User: The target is the RpiR family transcriptional regulator from Zymomonas.

Target sequence: MKAHKVKKDTSNLAILIHQASENFTQAERRIAQILFASDMMAGLETVAKLGAKAKVSGPTVLRFVSKLGFSSFPEFQASLRGELYQKLIYNTPQNQDDTANHVSDRPAVASVLQEADSFFENCMHRTLQQINACELEDVTELLADCSRNVYIVGNHLTHPIAELFWYQLHRLRPRTHLVQNNAFTPYEQLIDSGRRDILLLFDICHYQEDIALLAEQAHQRRTTIILITDPKLSPVSRLAHHVLTCDFTLFTSHESLVPCLVMVELLAASLEKKLGADALIRQQNIEKAEQDLKEKHLFPRPPQN

Starting minibinder: MSEWERRVESLLEYFPDFEWIREVLKTVDYDEMREIILENYGEERYKKLVEFVKKRYPDLDDEEVEIASLLIFFVVSPN

Folding the sequences together gives this model.
Amino acid sequence: MKAHKVKKDTSNLAILIHQASENFTQAERRIAQILFASDMMAGLETVAKLGAKAKVSGPTVLRFVSKLGFSSFPEFQASLRGELYQKLIYNTPQNQDDTANHVSDRPAVASVLQEADSFFENCMHRTLQQINACELEDVTELLADCSRNVYIVGNHLTHPIAELFWYQLHRLRPRTHLVQNNAFTPYEQLIDSGRRDILLLFDICHYQEDIALLAEQAHQRRTTIILITDPKLSPVSRLAHHVLTCDFTLFTSHESLVPCLVMVELLAASLEKKLGADALIRQQNIEKAEQDLKEKHLFPRPPQN
Amino acid sequence: MSEWERRVESLLEYFPDFEWIREVLKTVDYDEMREIILENYGEERYKKLVEFVKKRYPDLDDEEVEIASLLIFFVVSPN
């Protein structure tokens, strides 16, 4: 079997297990526990061996796999091998605890520049290699349906990324909204959302309770939830219809947002290609409106949401 | 006991009946595997690991080579 053969479900198995867990029997929870304790390696076993390890029957293993959305145990295993393959190409082994090493050294500008050369190249490469192409296509299809309202929100770390994505998206399609995440307005901004609409959330690292509440509100309204998160998975992943992960990577001692920028630019480019002439027409209309305003001498003007 | 041996014993708890896995995980040169992993990225890393496993263990079929390559990576990479 070729490791790059991606099935319809190449999403993170941890996400699938969490999403199905409310419906697990006690026996099925034992299977999930074995999978998590082994970093999913136990899933490479036969049905009989996995069942023995979890102290459940083979038929119970098959029902567990079916609850995750797979048609067969071989399909589950193909998805697992695909996920492990992405970890192989995505993760870089560390020689030792890098935190302890950096505490003993004081970086100089030349040292930081030297580290940056390798870090950013590897970071972008890993981010692109881990992206599930089927998931990206599904998200692109949703965003390309211009009849849907798209609501974009970030947490305190990712709000600048959410604003950048909104800027790029609104130039490609109508009905894009940047949600201001403050104490009283986010819930009002989603009051009109419904089944045809999309909530796109950035929830990376320091997961915020108010982001989780927005996701719950969208869930109750049956709004489609797209989550952009890190590999540790935001609690919002339980409610998300689509999950895209950005590599969580420290540059020196800070979380780097470069993976999120790669994701945002990739989504915008994918959407632009999908929309084709419609995106061009919209950009021409924007250009004409700007030209009309210049003829009226109403310049400069702040960007509009 | 080396760090590799500790990791291998942990993985073998989940694969007691796969004798070919035990042979591979107990005989591969993990220092060499680590060098291949650190020197390569993306799909080239996987291709180099698969090439090594096929050459070293010619009796394994393609699925077994894939599984072995994945397990070797997880022994080398504690993260």

Advisor: All structures and changes in binding discussed here are predictions, not measurements.

User: What does the binder swap F18S do? Loop residue F18 rests against the target's E45.

Advisor: This variant is expected to be a much stronger binder and becomes the incumbent. S18 hydrogen bonds to the target's E45 and K49, and the backbone of binder D17 also bonds to K49. A small hydroxyl probably suits this charged patch better than a nonpolar ring.

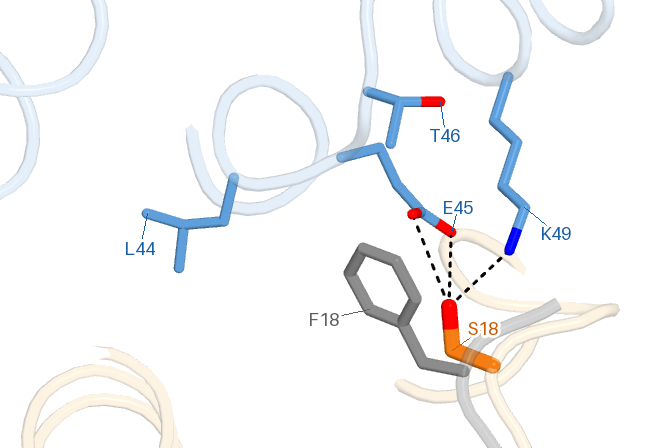
F18S beside target L44, E45, T46 and K49, with the old side chain gray, the new one orange and target residues blue. Only one of the repeated predictions is pictured each time, with dashes for its possible hydrogen bonds; the text goes by what most predictions agree on, which may be fewer bonds.

User: What about R34Y in helix 3? The arginine only grazes target P93, Q94 and N95.

Advisor: It ranks lower than the incumbent. The tyrosine lies more fully against those same loop residues, so the contacts don't explain the drop.

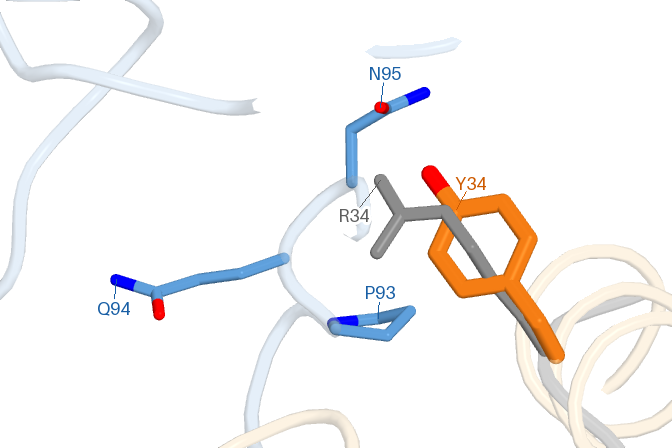
R34Y beside target P93, Q94 and N95.

User: S69, in helix 5, makes glancing contact with target L88. How does S69M fare?

Advisor: Predicted binding is essentially unchanged, so S69 stays. Methionine also just brushes L88, suggesting that this position contributes little. Elsewhere, binder S18 loses its hydrogen bond to target E45 with no evident net cost.

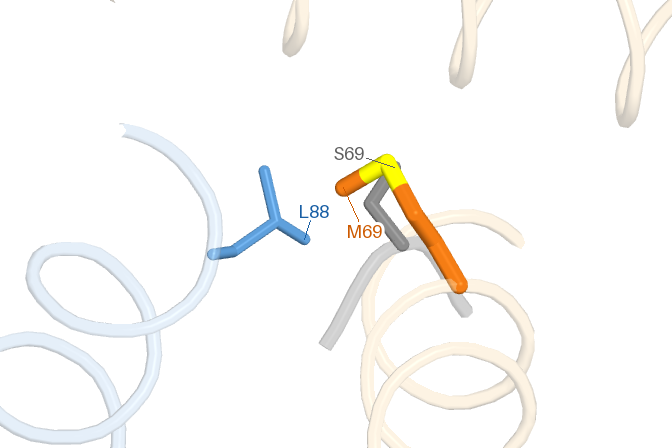
S69M near target L88.

User: In the same helix, L70 sits against target R81, L84 and L88. What happens with L70Q?

Advisor: The swap is predicted to destabilize the complex severely. The glutamine cannot be placed reliably, so its contacts are unknown. A likely cause is that a polar amide is a poor replacement for leucine against the target's own leucines.

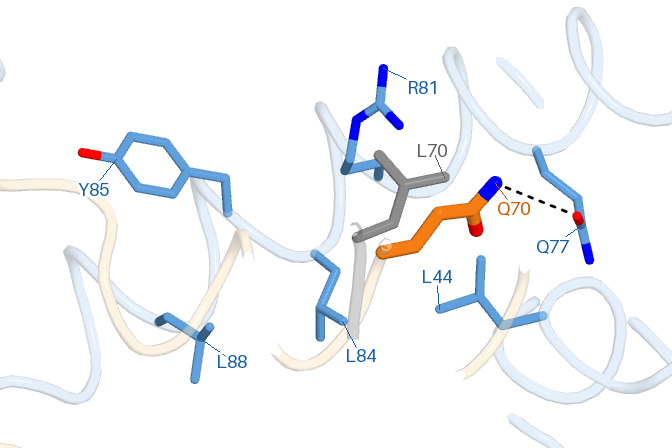
L70Q among target L44, Q77, R81, L84, Y85 and L88.

User: And E63D? This helix 5 glutamate lies against target R81 and forms a salt bridge with it.

Advisor: Predicted binding is improved, and the incumbent is now F18S/E63D. Aspartate keeps the salt bridge, while binder I67 gains contact with R81 and binder E66 loses its own bridge to it. The shorter acid may hold the arginine in a more favorable position.

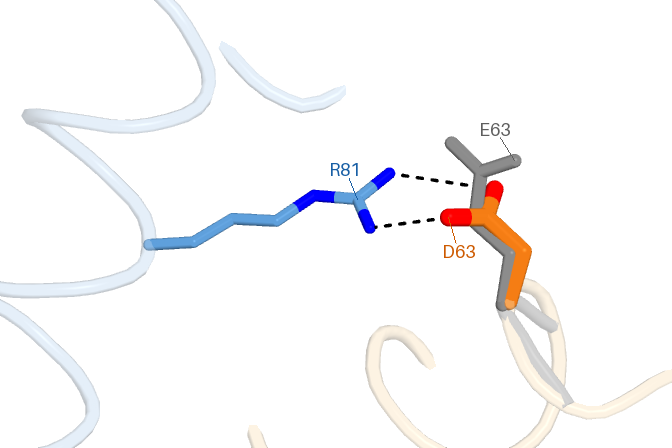
E63D beside target R81.

User: How about P16K/F73Y? Loop residue P16 skims target E45, and F73 in helix 5 contacts target K87, L88 and N91.

Advisor: Together the swaps are expected to hurt, and neither is kept. K16 finds no lasting partner. Y73 still meets K87 and L88 and hydrogen bonds to the backbone of K87 and N91. Binder Y14, F15 and S18 each lose a contact, perhaps because proline helped shape their segment, but this variant cannot separate the swaps.

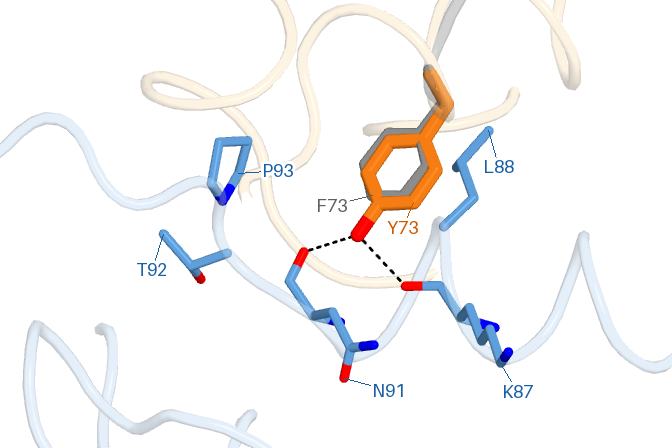
F73Y beside target K87, L88, N91, T92 and P93.

User: What if that same phenylalanine, against target K87, L88 and N91, is changed by F73L?

Advisor: The result is expected to be a weaker binder. The pose shifts, with L73 contacting target L88 and I89, and binder G42 and R45 lose their hydrogen bonds to the backbone of I89 and L88, respectively. The aromatic ring may help keep this stretch aligned.

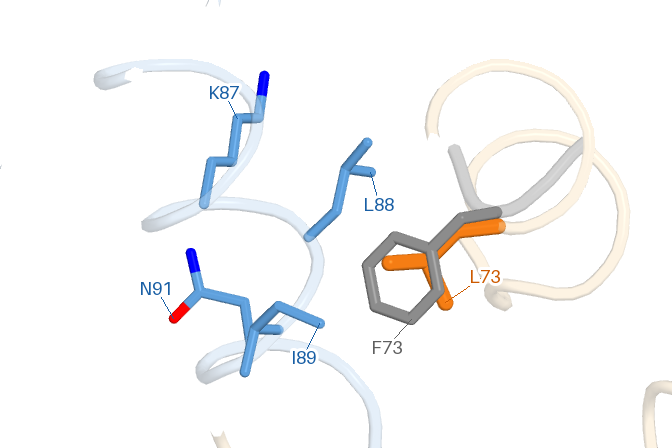
F73L beside target K87, L88, I89 and N91.

User: L11 in helix 1 leans on target M41. What does L11R do?

Advisor: It reduces predicted binding. Arginine gives up M41 and only grazes target D39, while binder Y14 and F15 lose some packing. A nonpolar contact seems to be traded away with no salt bridge in return.

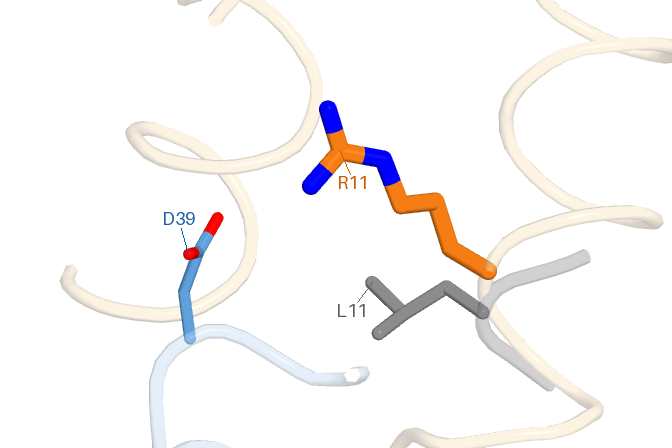
L11R near target D39.

User: D63 forms a salt bridge with target R81. How does D63H compare?

Advisor: It ranks far below the incumbent. Histidine touches R81 without the salt bridge, and although binder E66 regains its bridge to that arginine, it apparently cannot compensate. Considering glutamate, aspartate and histidine together, position 63 seems to want a negative charge, preferably on a short side chain.

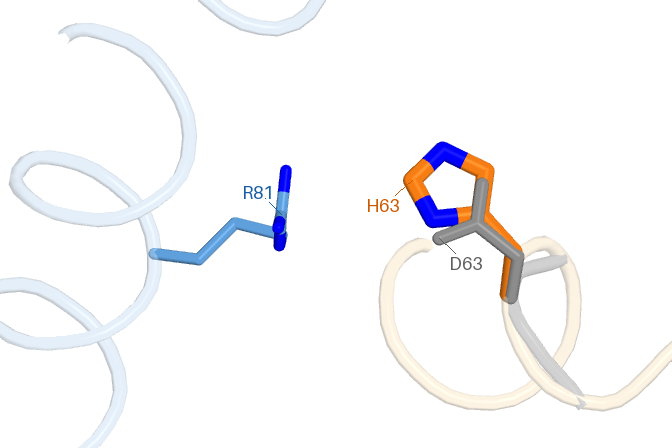
D63H beside target R81.

User: What about E13K/L38F? The backbone of E13, in helix 1, hydrogen bonds to target K53, and L38, in helix 3, rests on target P93.

Advisor: This pair is predicted to destabilize the complex. Both contacts survive, though binder F15 loses touch with target L44. Placing lysine near K53 could be repulsive, or phenylalanine could fit less well, but the contacts offer no clear explanation and neither swap is isolated.

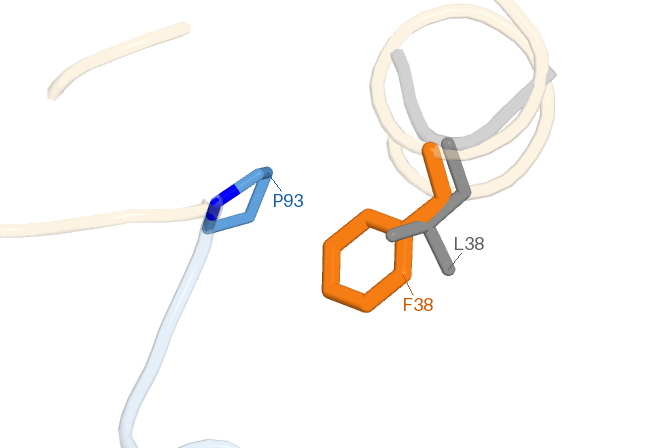
L38F beside target P93.

User: Loop residue G42 shares a backbone-to-backbone hydrogen bond with target I89. What comes of G42W?

Advisor: Predicted binding is sharply reduced. Tryptophan reaches target Y90 and H125 and hydrogen bonds to the latter, but the backbone bond to I89 disappears. Glycine probably permits a close approach or loop shape that a bulky residue prevents, whatever contacts it adds.

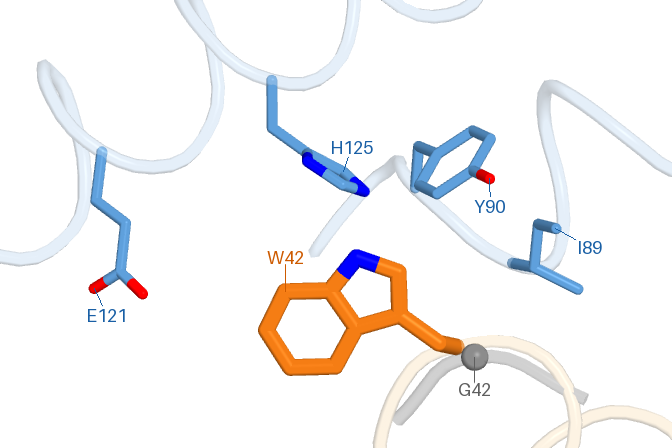
G42W among target I89, Y90, E121 and H125.

User: And E3R/F74W? E3, near the binder's N terminus, has no consistent target partner, while F74 in helix 5 lies against target D39 and M41.

Advisor: The combination is expected to help, and both swaps join the incumbent. R3 forms a salt bridge with target D98. W74 preserves the packing and adds a hydrogen bond to D39, as an indole NH can and a phenyl ring cannot. Either new interaction could account for the gain, or both.

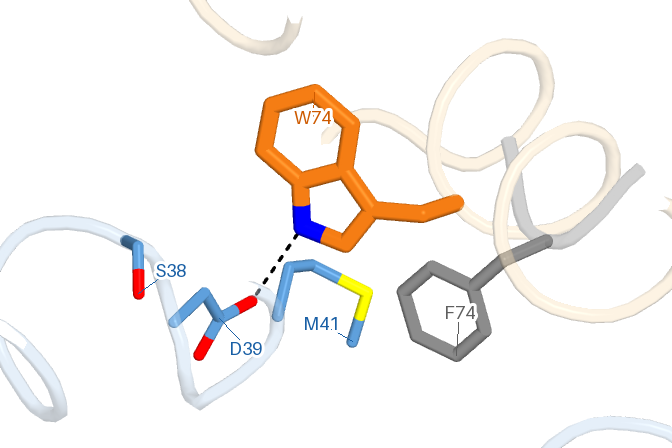
F74W beside target S38, D39 and M41.

User: S18 hydrogen bonds to target E45 and K49. What is the effect of S18A?

Advisor: This variant is expected to be a much weaker binder. Alanine makes no persistent contact with the target, and binder E13 and G42 lose backbone hydrogen bonds too. Since both alanine and phenylalanine rank well below serine, its advantage probably comes from the hydroxyl and not just from small size.

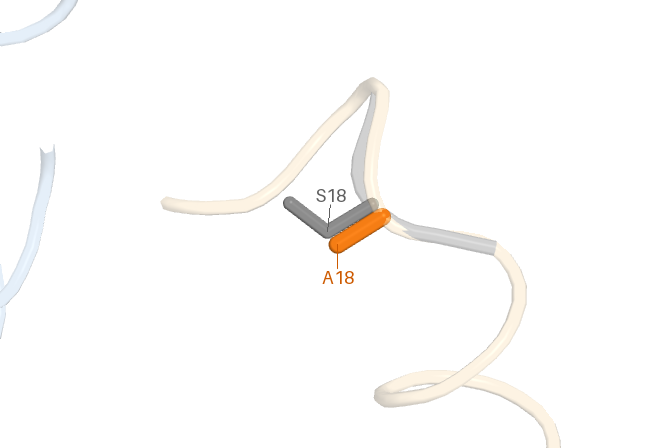
S18A, with no target residue close enough to be drawn.

User: Loop residue Y41 contacts target Y90, S118 and N122, and hydrogen bonds to N122. How does Y41I do?

Advisor: It is expected to hurt considerably. Isoleucine holds on to none of those partners, the pose shifts, and neighboring G42 loses its bond to target I89. The short, branched side chain presumably lacks both the reach and the polar tip needed to anchor this loop.

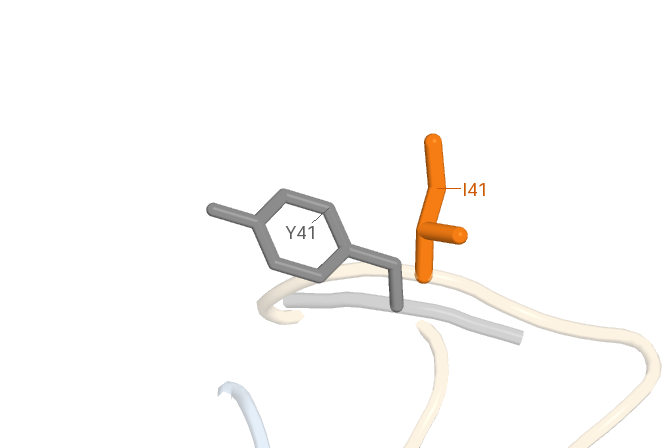
Y41I, with no target residue near enough to appear.

User: What does F73Y do alone, in place of the phenylalanine against target K87, L88 and N91?

Advisor: It ranks about level with the incumbent, which keeps F73. Tyrosine again hydrogen bonds to the backbone of K87 and N91, possibly just repaying the cost of taking its hydroxyl out of water. That points toward P16K as the liability in P16K/F73Y, although the incumbent has changed in between.

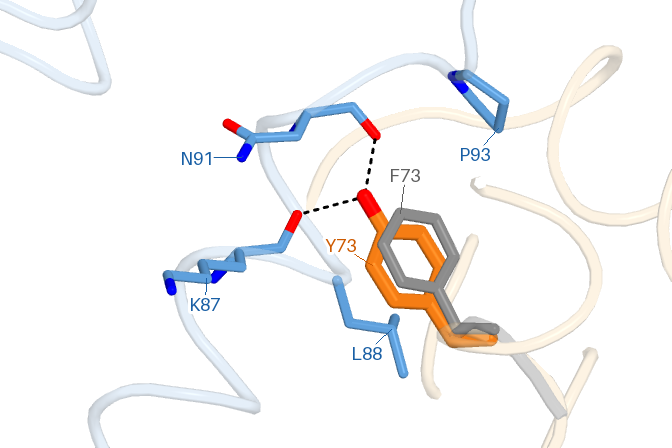
F73Y beside target K87, L88, N91 and P93.

User: How about R45L/L71F? R45 in helix 4 lies along target L88 and hydrogen bonds to the backbone of L88 and N91. L71 in helix 5 touches target M41 and L44.

Advisor: The pair is predicted to destabilize the complex greatly. L45 retains contact with L88 but loses the hydrogen bonds, F71 meets the same partners as before, and the pose shifts, separating binder L11 from M41. The missing bonds or the extra bulk at 71 could be responsible, and their effects can't be told apart.

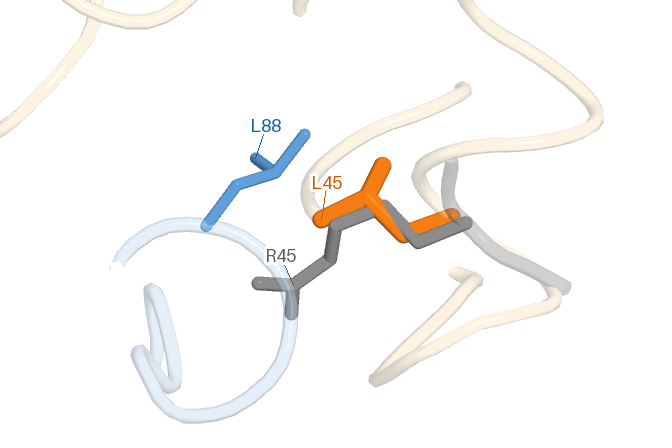
R45L beside target L88.

User: Y14 in helix 1 nestles among target I34, A37, S38, A42 and K53. What happens with Y14W?

Advisor: The variant ranks far lower. Tryptophan keeps those neighbors except A42, and binder Y41 loses contact with target S118. The larger ring may fit poorly, but such modest changes don't fully explain so large a drop.

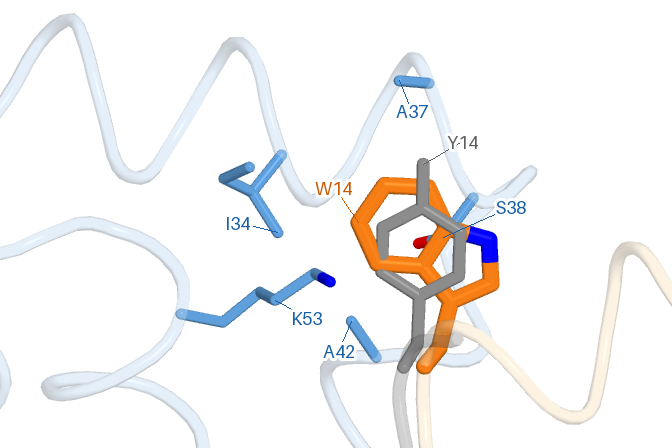
Y14W among target I34, A37, S38, A42 and K53.

User: Which design ranks highest overall?

Advisor: The incumbent carrying E3R/F18S/E63D/F74W, which is expected to be a much stronger binder than the start and has a confidently modelled interface.

Its sequence: MSRWERRVESLLEYFPDSEWIREVLKTVDYDEMREIILENYGEERYKKLVEFVKKRYPDLDDDEVEIASLLIFWVVSPN

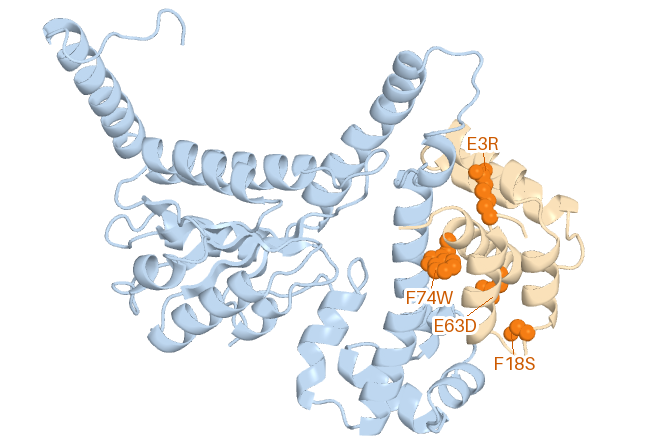
The whole final complex, with the target pale blue, the binder pale orange and the side chains that differ from the start as orange spheres.

User: What does this target want from a binder?

Advisor: The predictions favor a nonpolar center with well-fitted side chains: binder L11 on target M41, binder L70 against target R81 and L84, and phenylalanine or tyrosine at binder position 73 beside target K87 and L88. At binder position 14, tyrosine is preferred to tryptophan.

Around that center, they favor matched polar groups: serine at 18 for target E45 and K49, aspartate at 63 for target R81, and tyrosine at 41 for target N122, with glycine at 42 bonding to the backbone of target I89. Binder R3 and W74, facing target D98 and D39, are supported only as a pair, as is keeping binder R45 and L71.

The predictions argue against charge at 11, a polar amide at 70, bulk at 42, dropping the ring at 41 or 73, and removing the hydroxyl at 18 or the acid at 63. They also give no reason to add contacts for their own sake, especially at the cost of a hydrogen bond to the target's backbone.